The site on this ASCH domain-containing protein posed a problem of mixed chemistry. Its strands and loops set charged side chains close to aliphatic and aromatic ones, so a binder had to cover nonpolar surface without stranding polar groups away from water. The candidate was a 92-residue minibinder. All structures and outcomes here were computed predictions, and none was measured at the bench.

Target sequence: MNILTLSIKQKYFDEILAGKKTHEYREIRPTNAKKYITYLCGGKEYPADAELPEEGEAELKPIKYDAIKLLTGAYTGKRPYIIVEVKNAEAVILTDENGNDIVYEHQGEEYLAAQMDYTLGKILEKHID

Starting binder: MSLEEKARKGGEFGGRINAVFQKPKGEPMTEEEFLFEAEEFFDEFVEEMNLSEEEREKLREIFKRVMKEEFEKAKKLPLGLYSNGKVKLVKR

Folding the sequences together gives this model.
Amino acid sequence: MNILTLSIKQKYFDEILAGKKTHEYREIRPTNAKKYITYLCGGKEYPADAELPEEGEAELKPIKYDAIKLLTGAYTGKRPYIIVEVKNAEAVILTDENGNDIVYEHQGEEYLAAQMDYTLGKILEKHID
Amino acid sequence: MSLEEKARKGGEFGGRINAVFQKPKGEPMTEEEFLFEAEEFFDEFVEEMNLSEEEREKLREIFKRVMKEEFEKAKKLPLGLYSNGKVKLVKR
Repeated sequence: MNILTLSIKQKYFDEILAGKKTHEYREIRPTNAKKYITYLCGGKEYPADAELPEEGEAELKPIKYDAIKLLTGAYTGKRPYIIVEVKNAEAVILTDENGNDIVYEHQGEEYLAAQMDYTLGKILEKHID
Repeated sequence: MSLEEKARKGGEFGGRINAVFQKPKGEPMTEEEFLFEAEEFFDEFVEEMNLSEEEREKLREIFKRVMKEEFEKAKKLPLGLYSNGKVKLVKR
């Protein structure tokens, strides 16, 4: 079982427990992309932090996780958590109100604004005490 | 680079990126919403660091202060360059 571990605020943790929140969104950034996606370039998958071939197009590919372990609470001691089934994962390219892709610059590099859309399934484990 | 300098750089990045992701939604971010996002960015920043509670709290204050300053600057700027659909996510 491939499990992604993330921290989440108590409010959203409770919403997932109550079945009120069925999608979890995570911004994909240069600093965190390696845990969410790989790049497919020229038929080969590259880690998100690898140098890509300069020629050719790269395609975002979600890393396949079976579940997400969500931790909440203070960082002291043992943190409460749940493990939630992942039913689907999509990498979504964000657009502005005019439908244009959103591009930003950081440290001389251009990045496309994107986010993960995880569709959540059953609560597999609860460790709430 | 010192832990404090790392926290400042992290806050700067968080502020700019938060502005990028919030601007297209067309809704102004309230202070309460900002503080929530700042906690999320900070938690991600320290997730794999081995910090004492004392260090964590010190860096939290630096990170969040800088992030707020940078967010306020960045939200007044136009969105970044628009892509013709060929921009790739680039890494360091």

Each step mutated the binder and was compared with the baseline, meaning the best design up to that point.

Step 1 paired E44Y with E53L, which on this prediction would weaken binding. Two glutamates, in the binder's second and third helices, gave way to uncharged residues. Neither the start nor the variant could be placed reliably on the target, so contacts offered no explanation. The start remained the baseline.

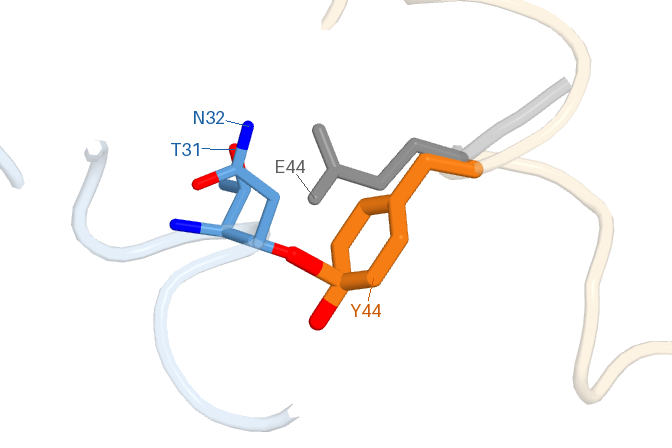
E44Y near target Thr31 and Asn32, with the old binder overlaid on the new pose, the old side chain gray, the new one orange and target residues blue. Dashes in these pictures mark polar contacts in a single prediction; only those that persist from model to model count as bonds in the text.

In step 2, the G80K variant looked like a better binder in the model. The previously uncertain pose became defined, with the backbone of binder loop residue Lys80 hydrogen-bonded to that of target Val103. Glycine can make the same bond, so lysine may have helped by favoring a suitable loop shape. G80K joined the baseline.

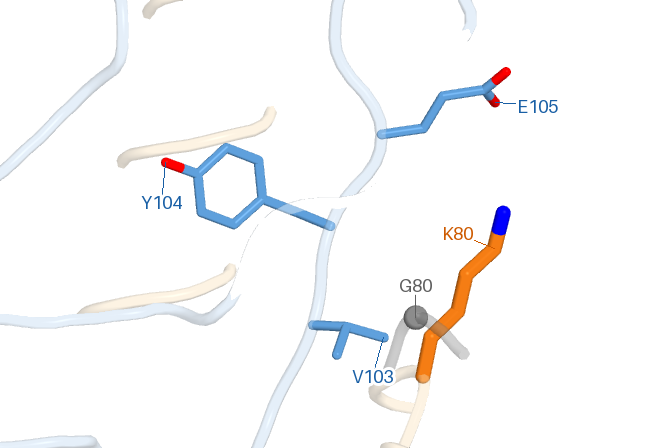
G80K beside target Val103, Tyr104 and Glu105.

Step 3, F41D, was annotated as probably a far worse binder. In the binder's second helix, Phe41 had rested against target Arg29, and with aspartate the pose became uncertain. Opposite charge was apparently no substitute for a broad ring against the arginine. The mutation was dropped.

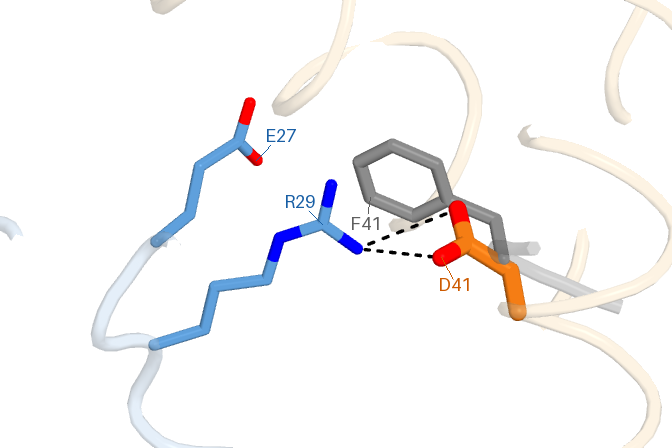
F41D with target Glu27 and Arg29.

The D43W and E44Y variant of step 4 was expected to bind far more weakly than the baseline. Binder Asp43 had hydrogen-bonded to target Tyr75, while its helix neighbor Glu44 formed a salt bridge with target Arg29 and a hydrogen bond to target Asn32. No dependable pose survived the two bulky aromatics, and either could have been responsible. Neither was kept.

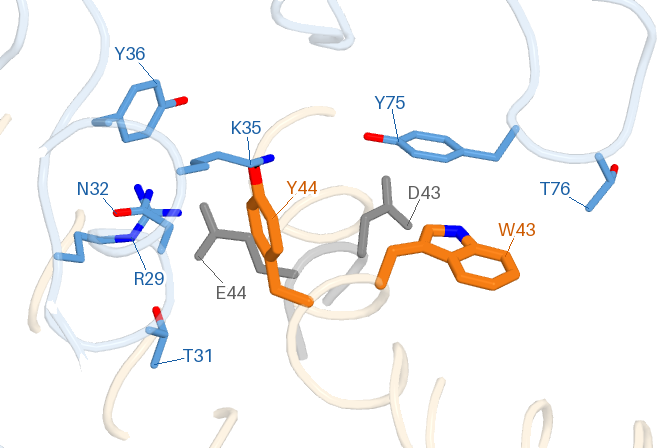
D43W and E44Y among target Arg29, Thr31, Asn32 and Tyr75.

Step 5, F36E: a far worse predicted binder. Phe36, in the binder's second helix, had lain against target Ile8 and Lys9. Glutamate might in principle pair with that lysine, but the variant had no settled placement, suggesting that nonpolar cover mattered more. Phenylalanine stayed.

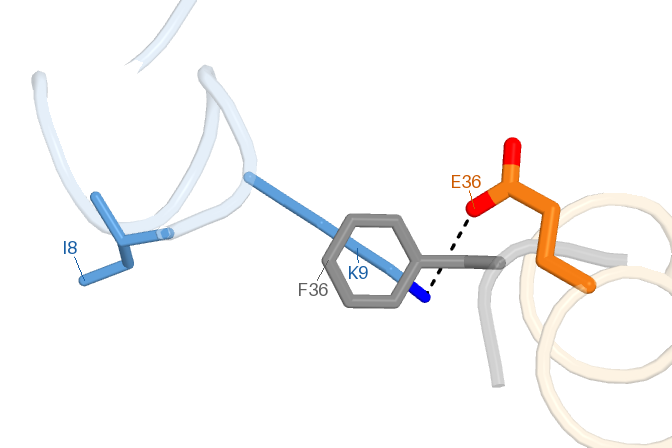
F36E next to target Ile8 and Lys9.

In terms of predicted binding, E44L in step 6 made the binder far inferior to the baseline. Leucine could reproduce neither the salt bridge to target Arg29 nor the hydrogen bond to target Asn32, and the pose became unreliable. This single mutation pointed to the carboxylate of binder Glu44 as important in itself, and the baseline held.

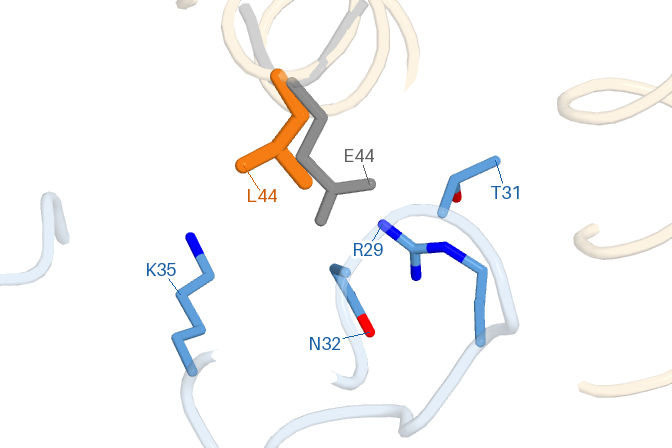
E44L overlaid on the earlier pose, near target Arg29, Thr31, Asn32 and Lys35.

Step 7 was K80A, which on this prediction would make binding weaker. Alanine only grazed target Asp101 and Val103, losing the backbone bond to the latter. Nearby, binder Leu81 left target Asn100, and binder Tyr82 lost its backbone bond to target Asp101. The loop seemed to have loosened, and new helix contacts with target Ser7, Lys9 and Arg29 did not compensate. Lysine was retained.

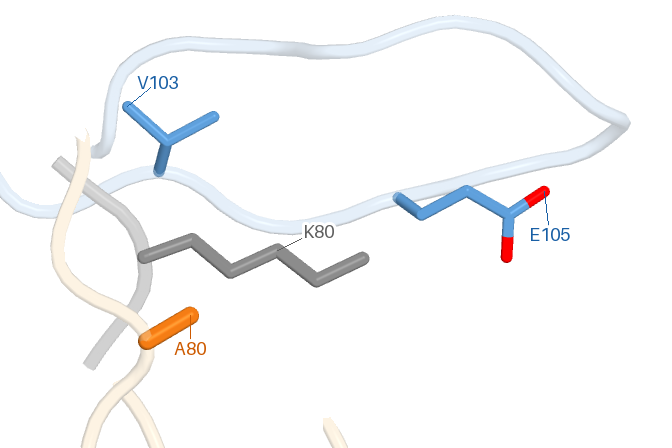
K80A beside target Val103 and Glu105.

In step 8, the F21P and L89R variant looked like a far worse binder in the model and was discarded. Phe21, in the binder's first helix, had nestled among target Glu27, Leu94, Ala113 and Ala114, and binder loop residue Leu89 had touched target Tyr39 and Tyr111. The variant could not be placed with confidence. Proline may have distorted the helix, or arginine may have suited the tyrosines poorly.

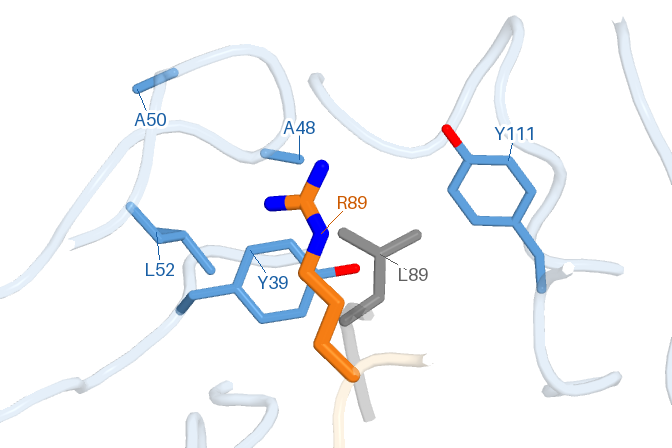
L89R with target Tyr39, Leu52 and Tyr111.

Step 9, F41E with E44R, went down as a far worse predicted binder. The pair removed the ring lying on target Arg29 and turned that arginine's salt-bridge partner into a like charge. No clear pose emerged, consistent with the single mutations at both positions, and the baseline stood.

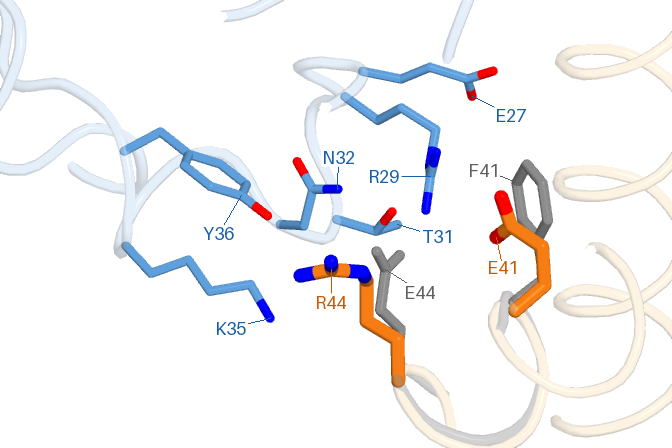
F41E and E44R overlaid on the earlier pose, near target Glu27, Arg29 and Asn32.

The D43P and K88A variant of step 10 was expected to show far weaker binding. Binder Asp43 had engaged target Tyr75, while binder loop residue Lys88 leaned on target Glu109 and shared a backbone hydrogen bond with target Glu110. The pose became doubtful. Proline within a helix was a plausible cause, but its effect was not isolated. Both mutations were dropped.

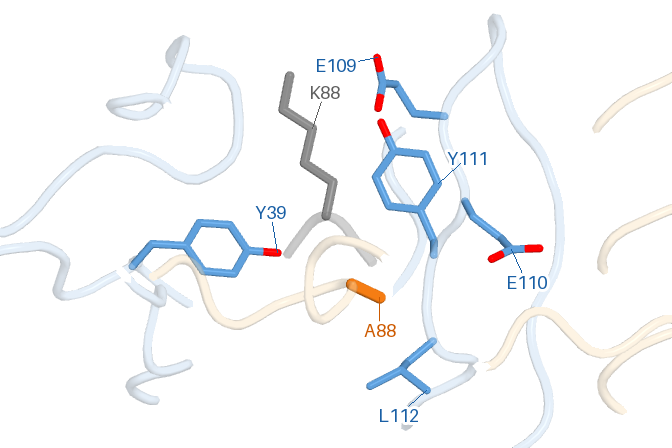
K88A overlaid on the earlier pose, near target Glu109, Glu110, Tyr111 and Leu112.

Step 11, K80I: a worse predicted binder, and not kept. Where lysine had supported the backbone bond to target Val103, isoleucine gave no trustworthy pose. Glycine, alanine and isoleucine all trailed lysine, suggesting that its length or charge mattered more than simple bulk.

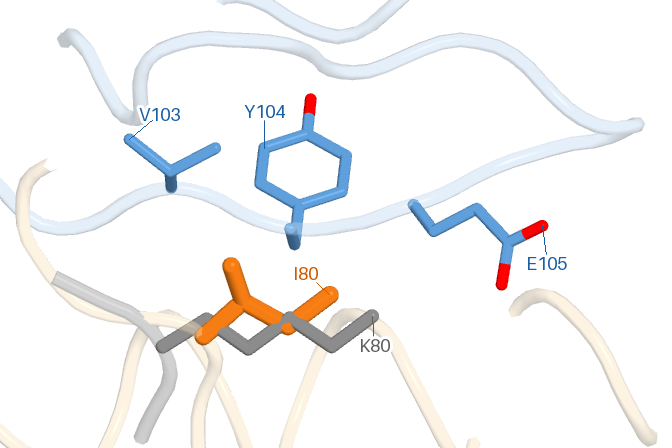
K80I beside target Val103, Tyr104 and Glu105.

For modelled binding, F21Y with L81H in step 12 left the binder about on par with the baseline. Binder Tyr21 kept most of the ring's packing and added hydrogen bonds to the backbone of target Ile28 and Ala114. In the binder's loop, His81 hydrogen-bonded to target Asp96 but lacked leucine's contact with target Ile102. A gain and a loss may have cancelled, and neither mutation was carried forward from this step.

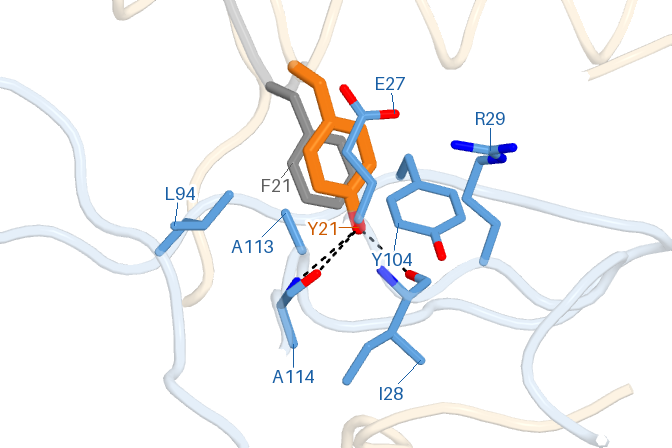
F21Y among target Glu27, Ile28, Leu94, Ala113 and Ala114.

Step 13 was F21N, which on this prediction would make binding far weaker. Small, polar asparagine left the pose unresolved, probably because it could not fill the space by target Leu94, Ala113 and Ala114 as an aromatic ring did. The baseline was unchanged.

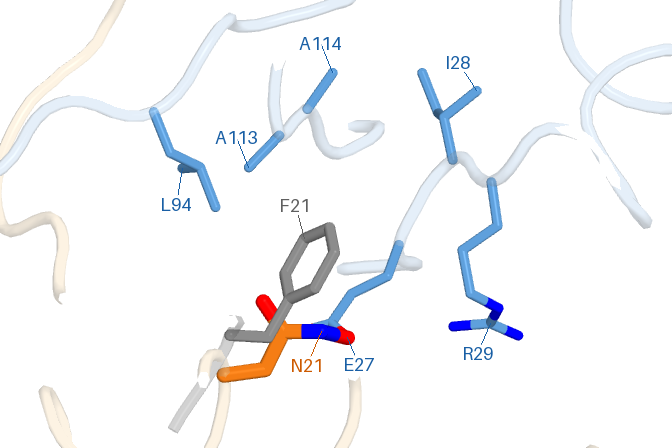
F21N among target Glu27, Leu94, Ala113 and Ala114.

In step 14, the V87K and K88N variant looked like neither a better nor a worse binder in the model. Binder Lys87 traded valine's contact with target Tyr111 for a salt bridge to target Asp101. Binder Asn88 lost lysine's hold on target Glu109 and Glu110 and merely brushed target Leu112, while the second helix gained contacts with target Ser7 and Tyr75. The exchange appeared even and was not adopted.

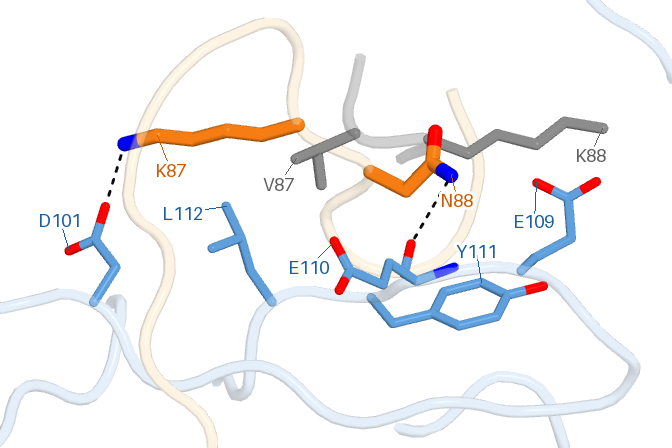
V87K and K88N with target Asp101, Glu109, Glu110, Tyr111 and Leu112.

Step 15, E40R, was annotated as a far worse binder by prediction. Glu40, in the binder's second helix, had only skimmed target Ser7 and Arg26, so lost contacts hardly explained why the pose became uncertain. A longer, positive side chain may have been repelled by that target arginine. Glutamate stayed.

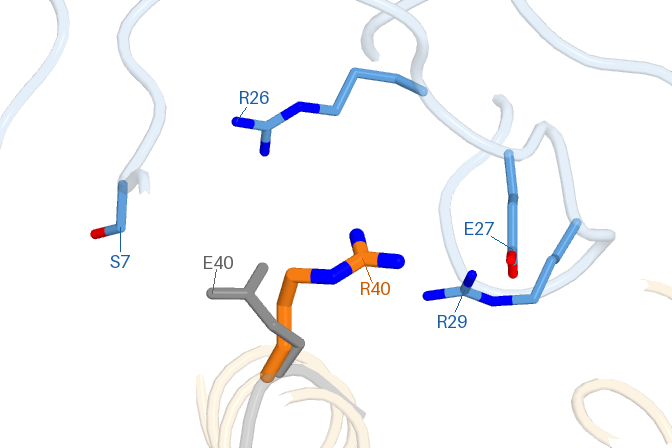
E40R overlaid on the earlier pose, near target Ser7, Arg26, Glu27 and Arg29.

The K88Y and L89Y variant of step 16 was expected to bind more weakly. The original loop residues had met target Glu109, Glu110, Tyr39 and Tyr111, whereas the variant lacked a reliable placement. Two adjacent rings may have crowded this stretch, and both were set aside.

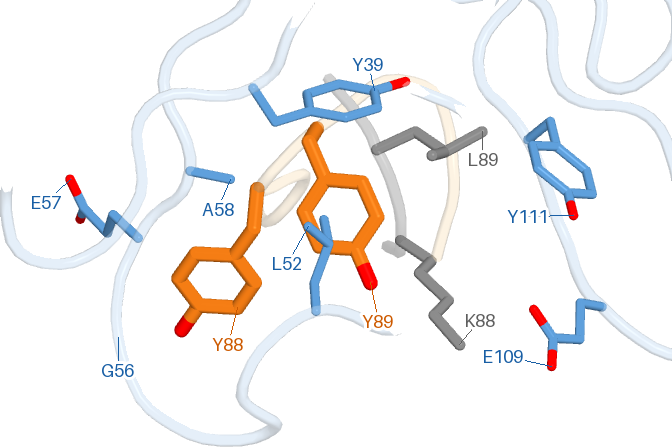
K88Y and L89Y near target Tyr39, Glu109 and Tyr111.

Step 17, F13D with F41Y: a better predicted binder. In the binder's first helix, Phe13 had touched target Thr31 and His106, and aspartate gave up the former while adding a hydrogen bond to the latter. Binder Tyr41 kept a ring on target Arg29, which the acidic replacements could not, and hydrogen-bonded to target Glu27. Packing also appeared at target Ser7, Lys9 and Tyr104. Both mutations entered the baseline, with their contributions unresolved.

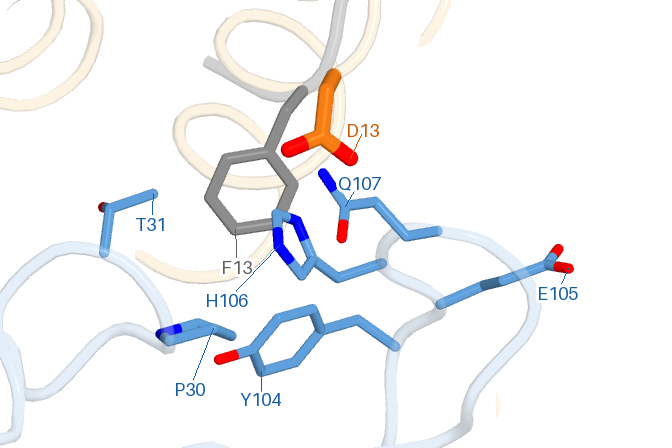
F13D near target Thr31, His106 and Gln107.

In terms of predicted binding, D43K in step 18 made the binder superior to the baseline. By then binder Asp43 had no consistent target contact, and lysine sat near the like charge of target Arg79, so local contacts did not explain the gain. Elsewhere, binder Arg16 gained a hydrogen bond to the backbone of target Glu105, while contacts with target Arg26, Tyr39 and Tyr104 were lost. D43K was kept.

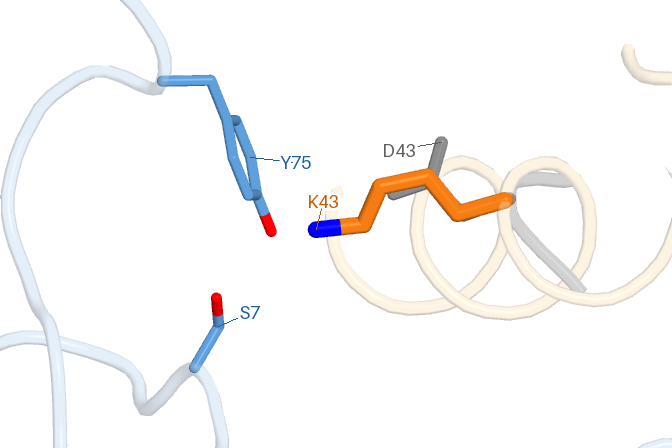
D43K with target Ser7 and Tyr75.

Step 19 combined F21Y and P24I, which on this prediction would strengthen binding. Binder Tyr21 again bonded to the backbone of target Ile28 and Ala114. In the same helix, Pro24 had scarcely reached target Ile102, whereas isoleucine packed against both it and target Leu94. Contacts with target His106 and Thr31 were added elsewhere, and a backbone bond to target Leu112 was lost. Fuller packing and new hydrogen bonds could each have helped, and both mutations were kept.

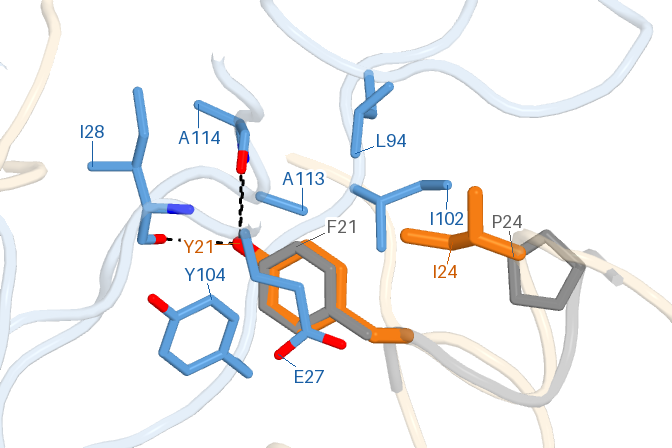
F21Y and P24I among target Ile28, Leu94, Ile102 and Ala114.

The best design overall carried F13D, F21Y, P24I, F41Y, D43K and G80K. It ranked far above the start in predicted binding, and its interface was modelled with confidence.

Final binder: MSLEEKARKGGEDGGRINAVYQKIKGEPMTEEEFLFEAEEYFKEFVEEMNLSEEEREKLREIFKRVMKEEFEKAKKLPLKLYSNGKVKLVKR

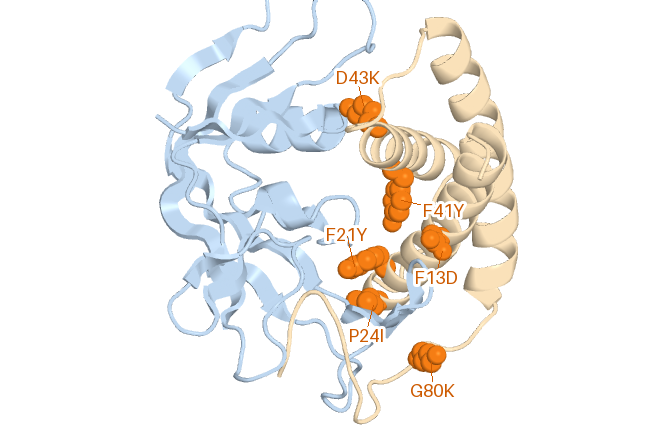
The whole final complex, with the target pale blue, the binder pale orange and side chains that differ from the start as orange spheres.

Taken together, the predictions favored a binder that engaged the target with two helices and a loop. The helices needed aromatic rings at binder position 21 against target Leu94 and Ala113, at 36 against target Ile8 and Lys9, and at 41 against target Arg29, with glutamate at 44 to pair with that same arginine. Tyrosine at binder positions 21 and 41 added hydrogen bonds while keeping the ring, though it improved the ranking only alongside isoleucine at 24 and aspartate at 13, respectively. Lysine was preferred to aspartate at 43 for unclear reasons.

In the loop, the predictions favored backbone pairing with target Asp101 and Val103, supported by binder Lys80, which in the final design also formed a salt bridge with target Glu110. They disfavored glycine, alanine or isoleucine there, acidic or small polar replacements for the three rings, loss of the acid at binder position 44, and arginine at 40. Helix prolines and tyrosines at binder positions 88 and 89 also looked best avoided, although that evidence came only from paired mutations.